User: The target is an OmpA family protein from Croceimicrobium, possibly just one domain of it. The site spans strands from both ends of its chain, with neighbouring loops and helices. The starting design is a helical minibinder of 87 residues.

Target: MLVFFEFDSHRIQTLEAQRLFEWLDDNGNRNAQLYVLEAHADNTGPTEYNDALKLKRAETVKDFLMRQGISGRKIVIRPESEIQEQTKPDFLYRRVRIILQ

Starting binder: MSEEELSGLTDAEVREAIEAGIEHLKSYMFKLRGYPEASKEIAQVKRTIKKYKNGNKTRENLEELFEYLEKVQKLVKKLEEEERRRQ

Predicted structure:
């Protein structure tokens, strides 16, 4: 599951919250043993700022999952590496990937 | 067989992201309907939704769709800001 974010924001947009909510209603997705959150940011600012923004985005997704009843012990945050290509649309790279294990 | 991973997404994730991008375009089109000056942009958004809904789910199409999506997002934010200033 991919959760997309607006520029310079860690807030979950209403459409993304609806998509995530519907995704959790699929029976397999609510009962995973582990939820790995891989955070990404576009390559448009200082590395330390991007790293902080990645963490905030992942934490916001984690908080959403916990409010839906997922145990925090099942949720692990892992940063994604930055993508080196400068020509790609920035919105595509403003994301958190949720991986079920 | 080796896959191209330019965006760091699997083929399944590319399809998921195209579907998400179309949903975002529909949401922005709804917001644009509140602005009479955006009627031409609404027509273009409708054509773009149809193009990617019916098109191949490739990494190239995903990147094109999200490039367009960012332009539409900026337009919506600009119009919302201009409306706020007129109050």
């Amino acid at each position: 599951m991919l959760v997309f974010f607006e520029f310079d924001s860690h807030r979950i947009q209403t459409l993304e919250a609806q998509r995530l909510f519907e995704w959790l209603d699929d029976n397999g997705n609510r009962n995973a043993q582990l939820y790995v959150l891989e955070a990404h940011a576009d390559n448009t600012g200082p590395t330390e700022y991007n790293d902080a923004l990645k963490l905030k985005r992942a934490e916001t997704v984690k908080d959403f999952l916990m409010r839906q009843g997922i145990s925090g012990r099942k949720i692990v945050i892992r940063p994604e590496s930055e993508i080196q290509e400068q020509t790609k649309p920035d919105f595509l790279y403003r994301r958190v990937r949720i991986i079920l294990q | 067989m080796s896959e191209e991973e330019l965006s760091g997404l699997t083929d399944a994730e590319v399809r998921e992201a195209i579907e998400a991008g179309i949903e975002h375009l529909k949401s922005y089109m709804f917001k644009l309907r509140g602005y009479p000056e955006a009627s031409k942009e609404i027509a273009q958004v409708k054509r773009t939704i149809k193009k990617y809904k019916n098109g191949n789910k490739t990494r190239e199409n995903l990147e094109e769709l999200f490039e367009y999506l960012e332009k539409v997002q900026k337009l919506v934010k600009k119009l919302e800001e201009e409306e706020r200033r007129r109050q």

How does the binder sit on this site?

Expert: The structures and binding effects described here, however plausible, are only computed predictions. The binder's second helix lies along target L2, F4 and L15, while its fourth meets target P89, F91 and L92. Every change is to the binder, and each design is compared with the current lead, initially the starting sequence.

User: Would A17K+E63L make the binder better?

Expert: Probably not; it looks far worse, and is dropped. Binder A17 rests against target F4, and binder E63 against target P89. The new design has no reliable modelled placement. Lysine may be too long and charged for a snug spot beside an aromatic ring, but either change could be responsible.

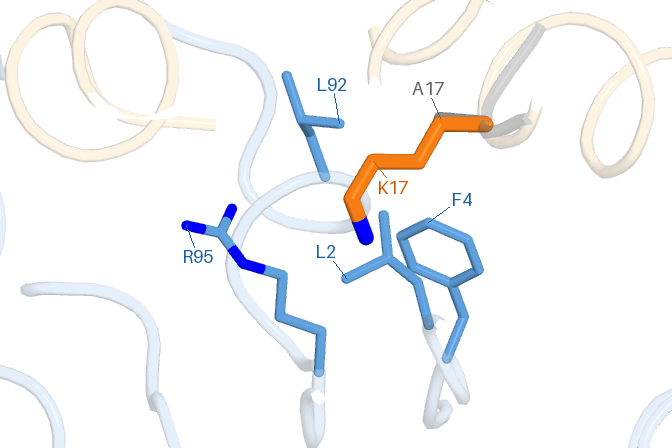
A17K, overlaid on the earlier design's pose near target L2, F4, L92 and R95, with the old side chain gray, the new one orange and target residues blue. Throughout, dashed lines are the polar contacts of just the one model drawn; the description keeps to bonds found in a majority of the models.

User: Consider Q73K+K77R. Does it raise, lower, or preserve binding to the target?

Expert: It is predicted to preserve it, so the lead stays. In the fourth helix, binder Q73 only grazes the target. K73 forms a salt bridge with target E6 but sits near the similarly charged target R94. Meanwhile, R77 gives up the bridge that K77 makes to the same E6, so gains and losses plausibly cancel.

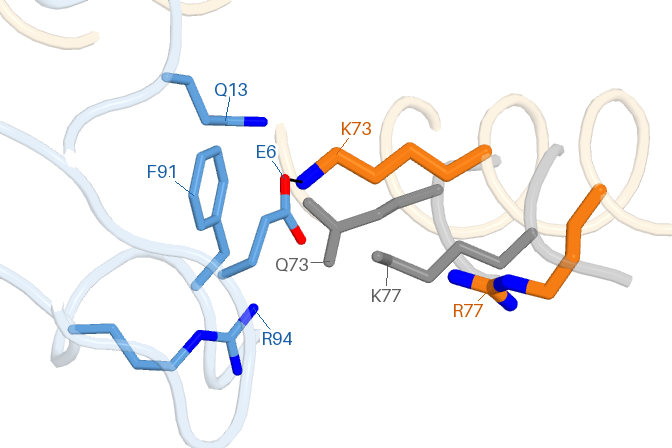
Q73K+K77R with target E6, Q13, F91 and R94.

User: Following E23Y, how does the binder compare with the current lead?

Expert: It is predicted to bind worse, and is set aside. Binder E23, in the second helix, leans on target L15. The larger tyrosine instead lies against target R19 and hydrogen-bonds to target Q18 and E22. These new contacts apparently do not repay the shift, though why is unclear.

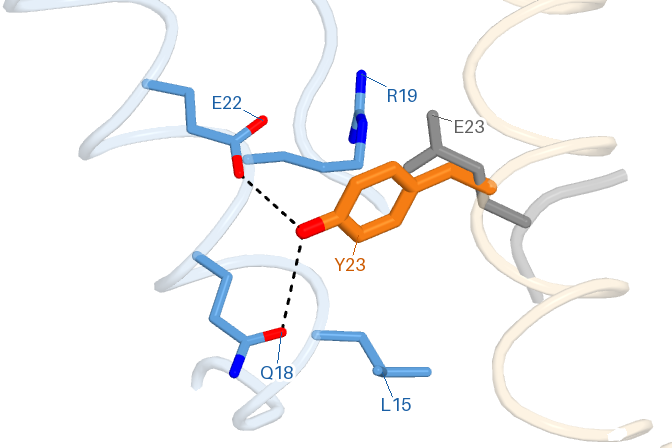
E23Y with target L15, Q18, R19 and E22.

User: Would E13A improve the binder?

Expert: Probably not; it looks worse, and is not kept. Binder E13, also in the second helix, lies against target L2 and forms a salt bridge with target R97. Alanine lacks both the reach and the charge. The resulting placement is uncertain, but losing that bridge is a plausible cause.

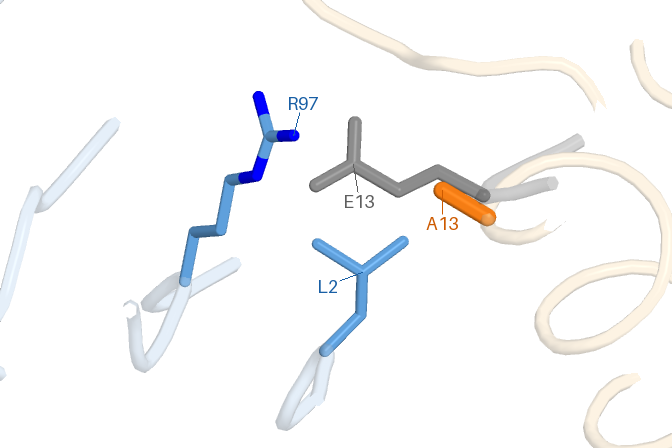
E13A with target L2 and R97.

User: Consider E23N+K31R. Does it raise, lower, or preserve binding?

Expert: It raises predicted binding and becomes the current lead. Binder N23 keeps the contact with target L15 and hydrogen-bonds to target E16, an acid that probably suits a neutral amide better than another acid. Binder R31 forms a salt bridge with target E6, where K31 has no lasting contact. Binder H24 also shifts from target L15 and E16 toward the F4 backbone and F91 ring. The credit cannot be divided between the changes.

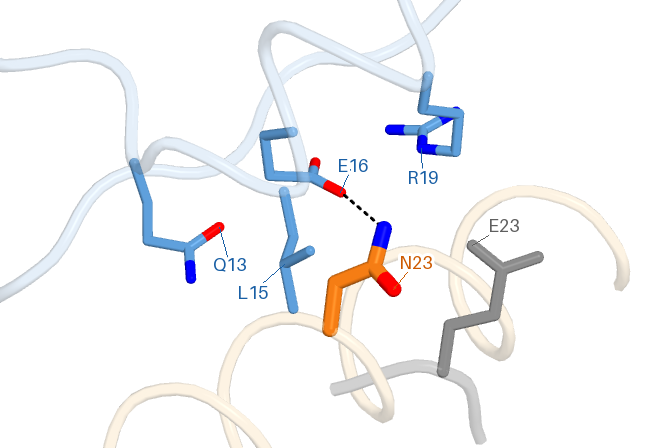
E23N with target Q13, L15, E16 and R19.

User: Following A20S, how does the binder compare with the current lead?

Expert: It is predicted to bind better, and is carried forward. Midway along the second helix, serine keeps alanine's contact with target F4 and adds a hydrogen bond to target E16. A small hydroxyl seems to suit this boundary between a ring and an acid, even though the binder's own E16 loses its salt bridge with target R19.

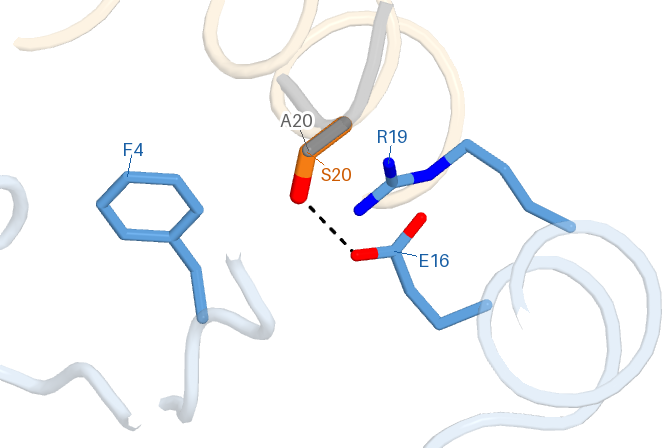
A20S with target F4, E16 and R19.

User: Would E70D+Q73E make the binder better?

Expert: Probably, yes, and it takes over as lead. Binder E70 hydrogen-bonds to the backbone of target F91 and pairs with target R94. The shorter D70 settles against target P89 and D90, bonding to the backbone of both D90 and F91.

Binder Q73 by now bonds to the backbone of target F7. E73 keeps that bond and takes up the salt bridge with R94. This division of labour may outweigh having D70 near the acidic target D90 and E73 near the acidic target E6.

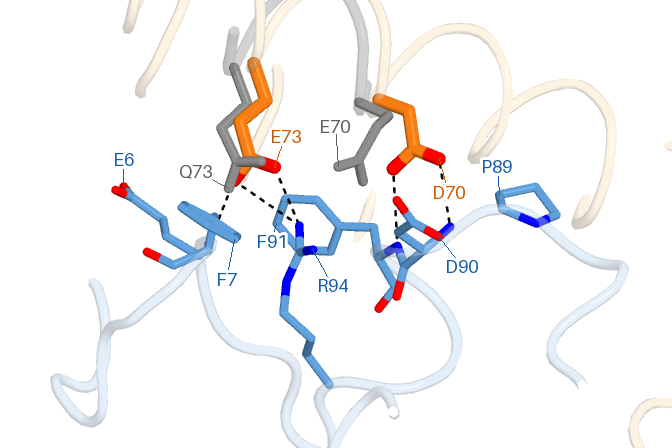
E70D+Q73E with target E6, F7, P89, D90, F91 and R94.

User: Consider E5V+L9F+Y28F. What does it do to binding?

Expert: It raises predicted binding, and the new lead carries all three changes. In the first helix, binder E5 touches target Y93, while V5 also reaches target L92. In the following loop, binder L9 touches target L2, while F9 extends to F4, L92 and R95 as well. Binder F28, in the second helix, retains tyrosine's contact with target E6 and adds F91. Fuller coverage of the hydrophobic surface is the likely benefit, though no change is isolated.

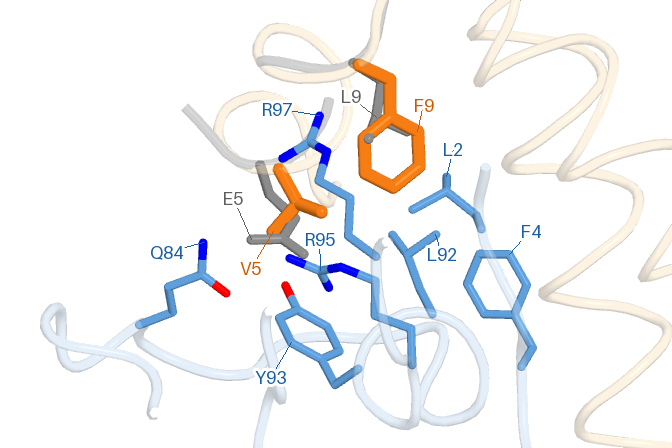
E5V+L9F with target L2, F4, Q84, L92, Y93, R95 and R97.

User: Following E13Q+H24N+D70Y, how does the binder compare with the current lead?

Expert: It is predicted to bind far worse, and is discarded. No dependable pose emerges, so only the lead's contacts offer clues. Binder Q13 lacks the charge that pairs with target R97, and N24 lacks the ring that lies against target F4 and F91. Bulky Y70 is unlikely to reproduce aspartate's close backbone bonds at target D90 and F91. Any of these could contribute.

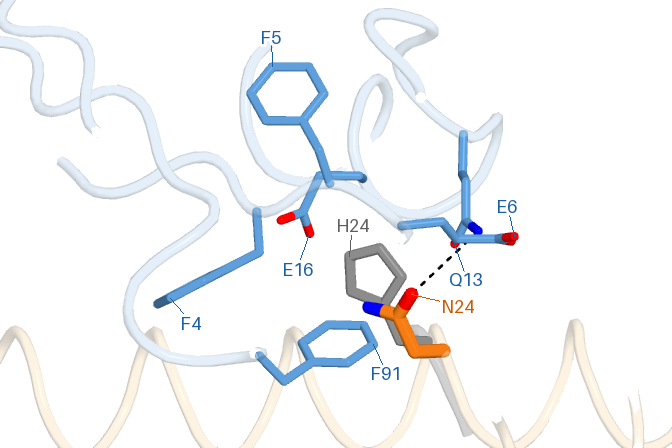
H24N with target F4, F5, E6, Q13, E16 and F91.

User: Would E73I make the binder better?

Expert: Probably not; it looks far worse, so E73 stays. Isoleucine still touches target F91, but cannot form the salt bridge with target R94 or the hydrogen bond to the F7 backbone. Binder F9 and S20 also slip off target F4. These polar links appear to matter more than relief from repulsion by target E6.

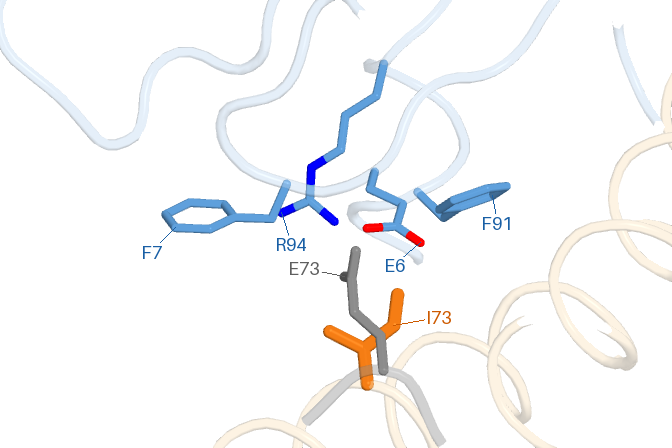
E73I with target E6, F7, F91 and R94.

User: Consider E13I+H24V. Does it raise, lower, or preserve binding?

Expert: It sharply lowers predicted binding, and the lead is unchanged. Binder I13 keeps the contact with target L2 but loses the bridge to R97. Binder V24 keeps target F91 but loses histidine's contacts with F4 and E16, including the backbone hydrogen bond to F4. Both positions seem to need polar chemistry as well as bulk, though their effects are not separated here.

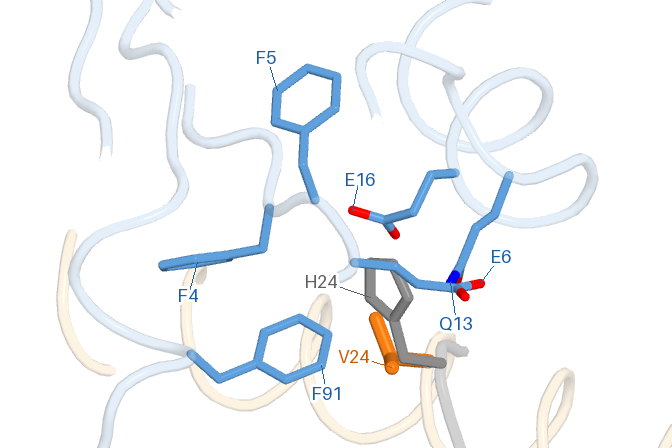
H24V with target F4, F5, E6, Q13, E16 and F91.

User: Following N23K+F66L, how does the binder compare with the current lead?

Expert: It is predicted to bind much worse, and neither change is kept. Binder N23 hydrogen-bonds to target E16 and the L15 backbone. K23 loses these bonds and forms no salt bridge with E16, despite its opposite charge. In the fourth helix, binder F66 spans target F4, P89, F91 and L92, whereas the smaller leucine no longer reaches F4. Either loss could explain the drop.

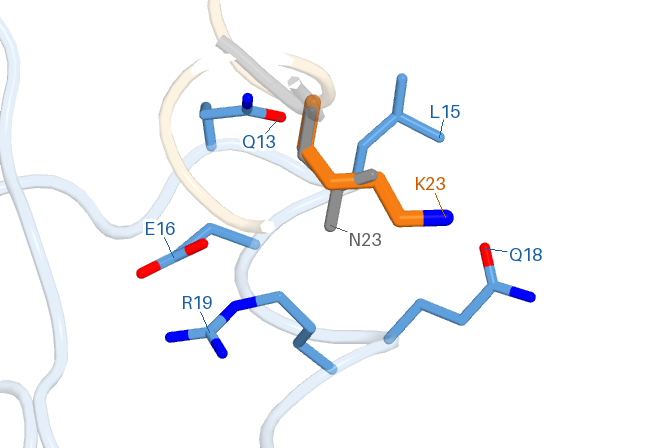
N23K with target Q13, L15, E16, Q18 and R19.

User: Would E13S+E19P+E73K improve the binder?

Expert: Probably not; it looks far worse, and is dropped. Its position on the target is unresolved. The changes remove the acids that pair with target R97 and R94. Binder E19 only brushes target R19, but proline there could distort the second helix. K73 is tolerated alongside R77 in the starting background, where binder E70 is the partner for R94, so its cost may depend on its neighbours.

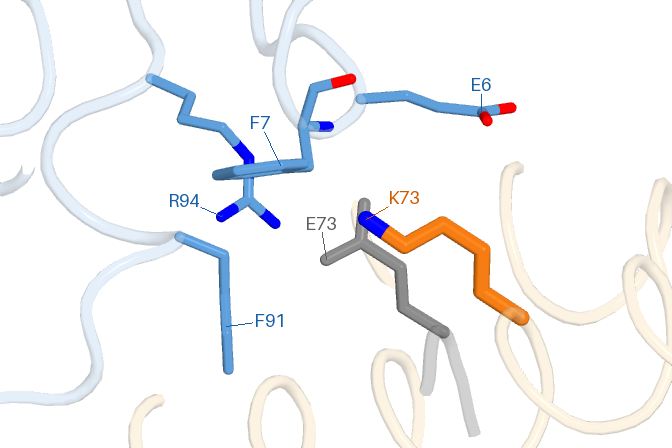
E73K with target E6, F7, F91 and R94.

User: Consider F66I+E67A+E73D. What happens to binding?

Expert: Predicted binding falls steeply, so the lead stands. Binder I66 holds target F91 and L92 but loses F4 and P89, and A67 gives up glutamate's contact with P89. Binder D73 stays near the repelling target E6 but loses the links to R94 and the F7 backbone. Aspartate seems too short here, although all three changes may share the blame.

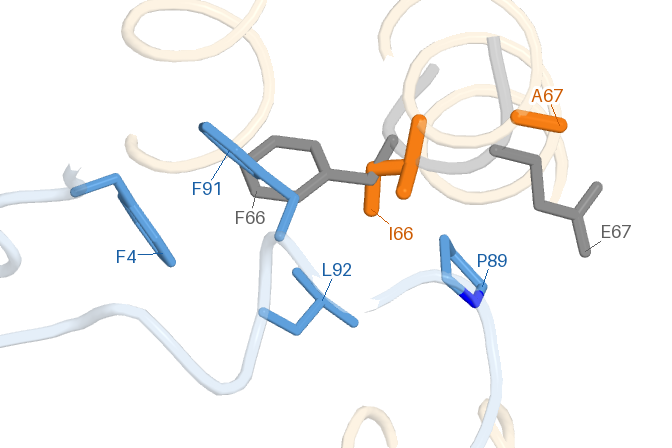
F66I+E67A with target F4, P89, F91 and L92.

User: Following M1Q+D70P, how does the binder compare with the current lead?

Expert: It is predicted to bind worse, and is not carried forward. Binder M1, at the chain's tip, scarcely meets target T87, and Q1 has no stable contact. Binder P70 touches target F91 but loses aspartate's backbone bonds to D90 and F91, and may strain the fourth helix. That makes D70P the likelier cause, though it is not tested alone.

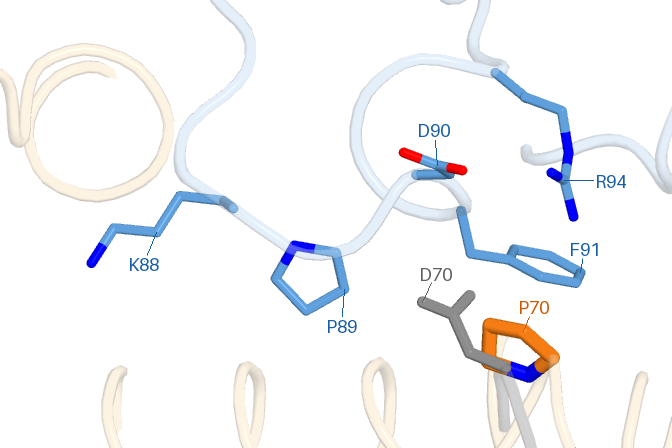
D70P with target K88, P89, D90, F91 and R94.

User: Would E13Q+R31H make the binder better?

Expert: Probably not; it looks far worse, and is set aside. Binder Q13 still rests on target L2 but loses the salt bridge with R97, suggesting that glutamate's shape without its charge is insufficient. Binder H31 loses arginine's bridge to target E6, and binder K77 lets go of E6 too. The drop may reflect both regions.

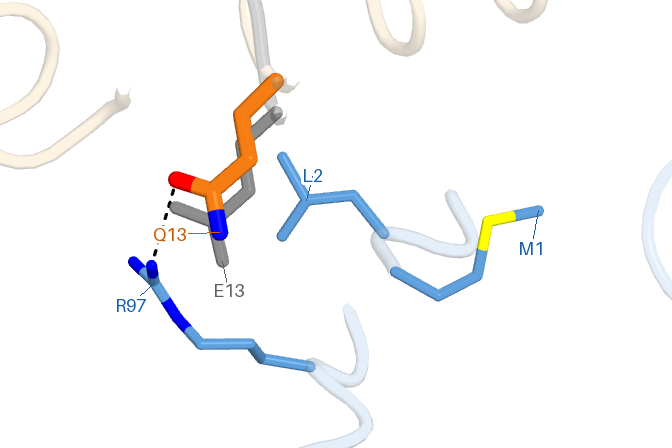
E13Q with target M1, L2 and R97.

User: Which design is best overall?

Expert: The one combining E5V+L9F+A20S+E23N+Y28F+K31R+E70D+Q73E. It is predicted to bind far better than the start, with a confidently modelled interface.

Final binder: MSEEVLSGFTDAEVREAIESGINHLKSFMFRLRGYPEASKEIAQVKRTIKKYKNGNKTRENLEELFEYLDKVEKLVKKLEEEERRRQ

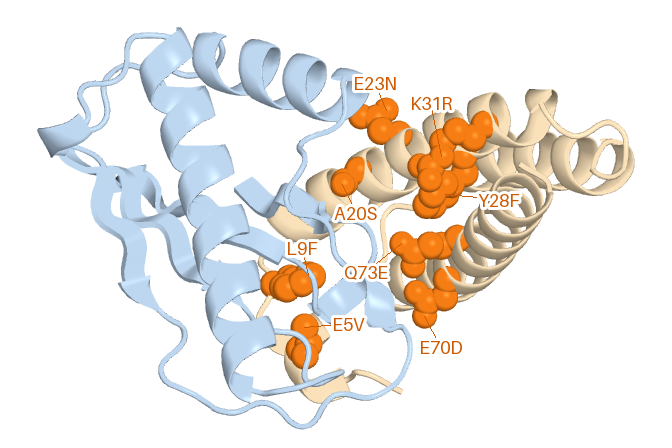
The whole final complex, with the target pale blue, the binder pale orange and side chains that differ from the start as orange spheres.

User: What does this target want from a binder?

Expert: The predictions favor hydrophobic cover over target L2, F4, F91 and L92, supplied by binder F9, F28 and F66, with V5 at the edge and a small A17 against F4. Around this, they favor compact hydrogen-bonding side chains: binder S20 and N23 at target E16, H24 at the F4 backbone, and D70 at the D90 and F91 backbone. They also favor glutamates at binder 13 and 73, facing target R97 and R94, and positive residues at binder 31 and 77, facing target E6.

They argue against removing either glutamate or putting tyrosine at binder 23, the cautions supported by single changes. Combined changes also suggest avoiding lysine at binder 17 or 23, smaller side chains at 24 or 66, and proline within the binding helices.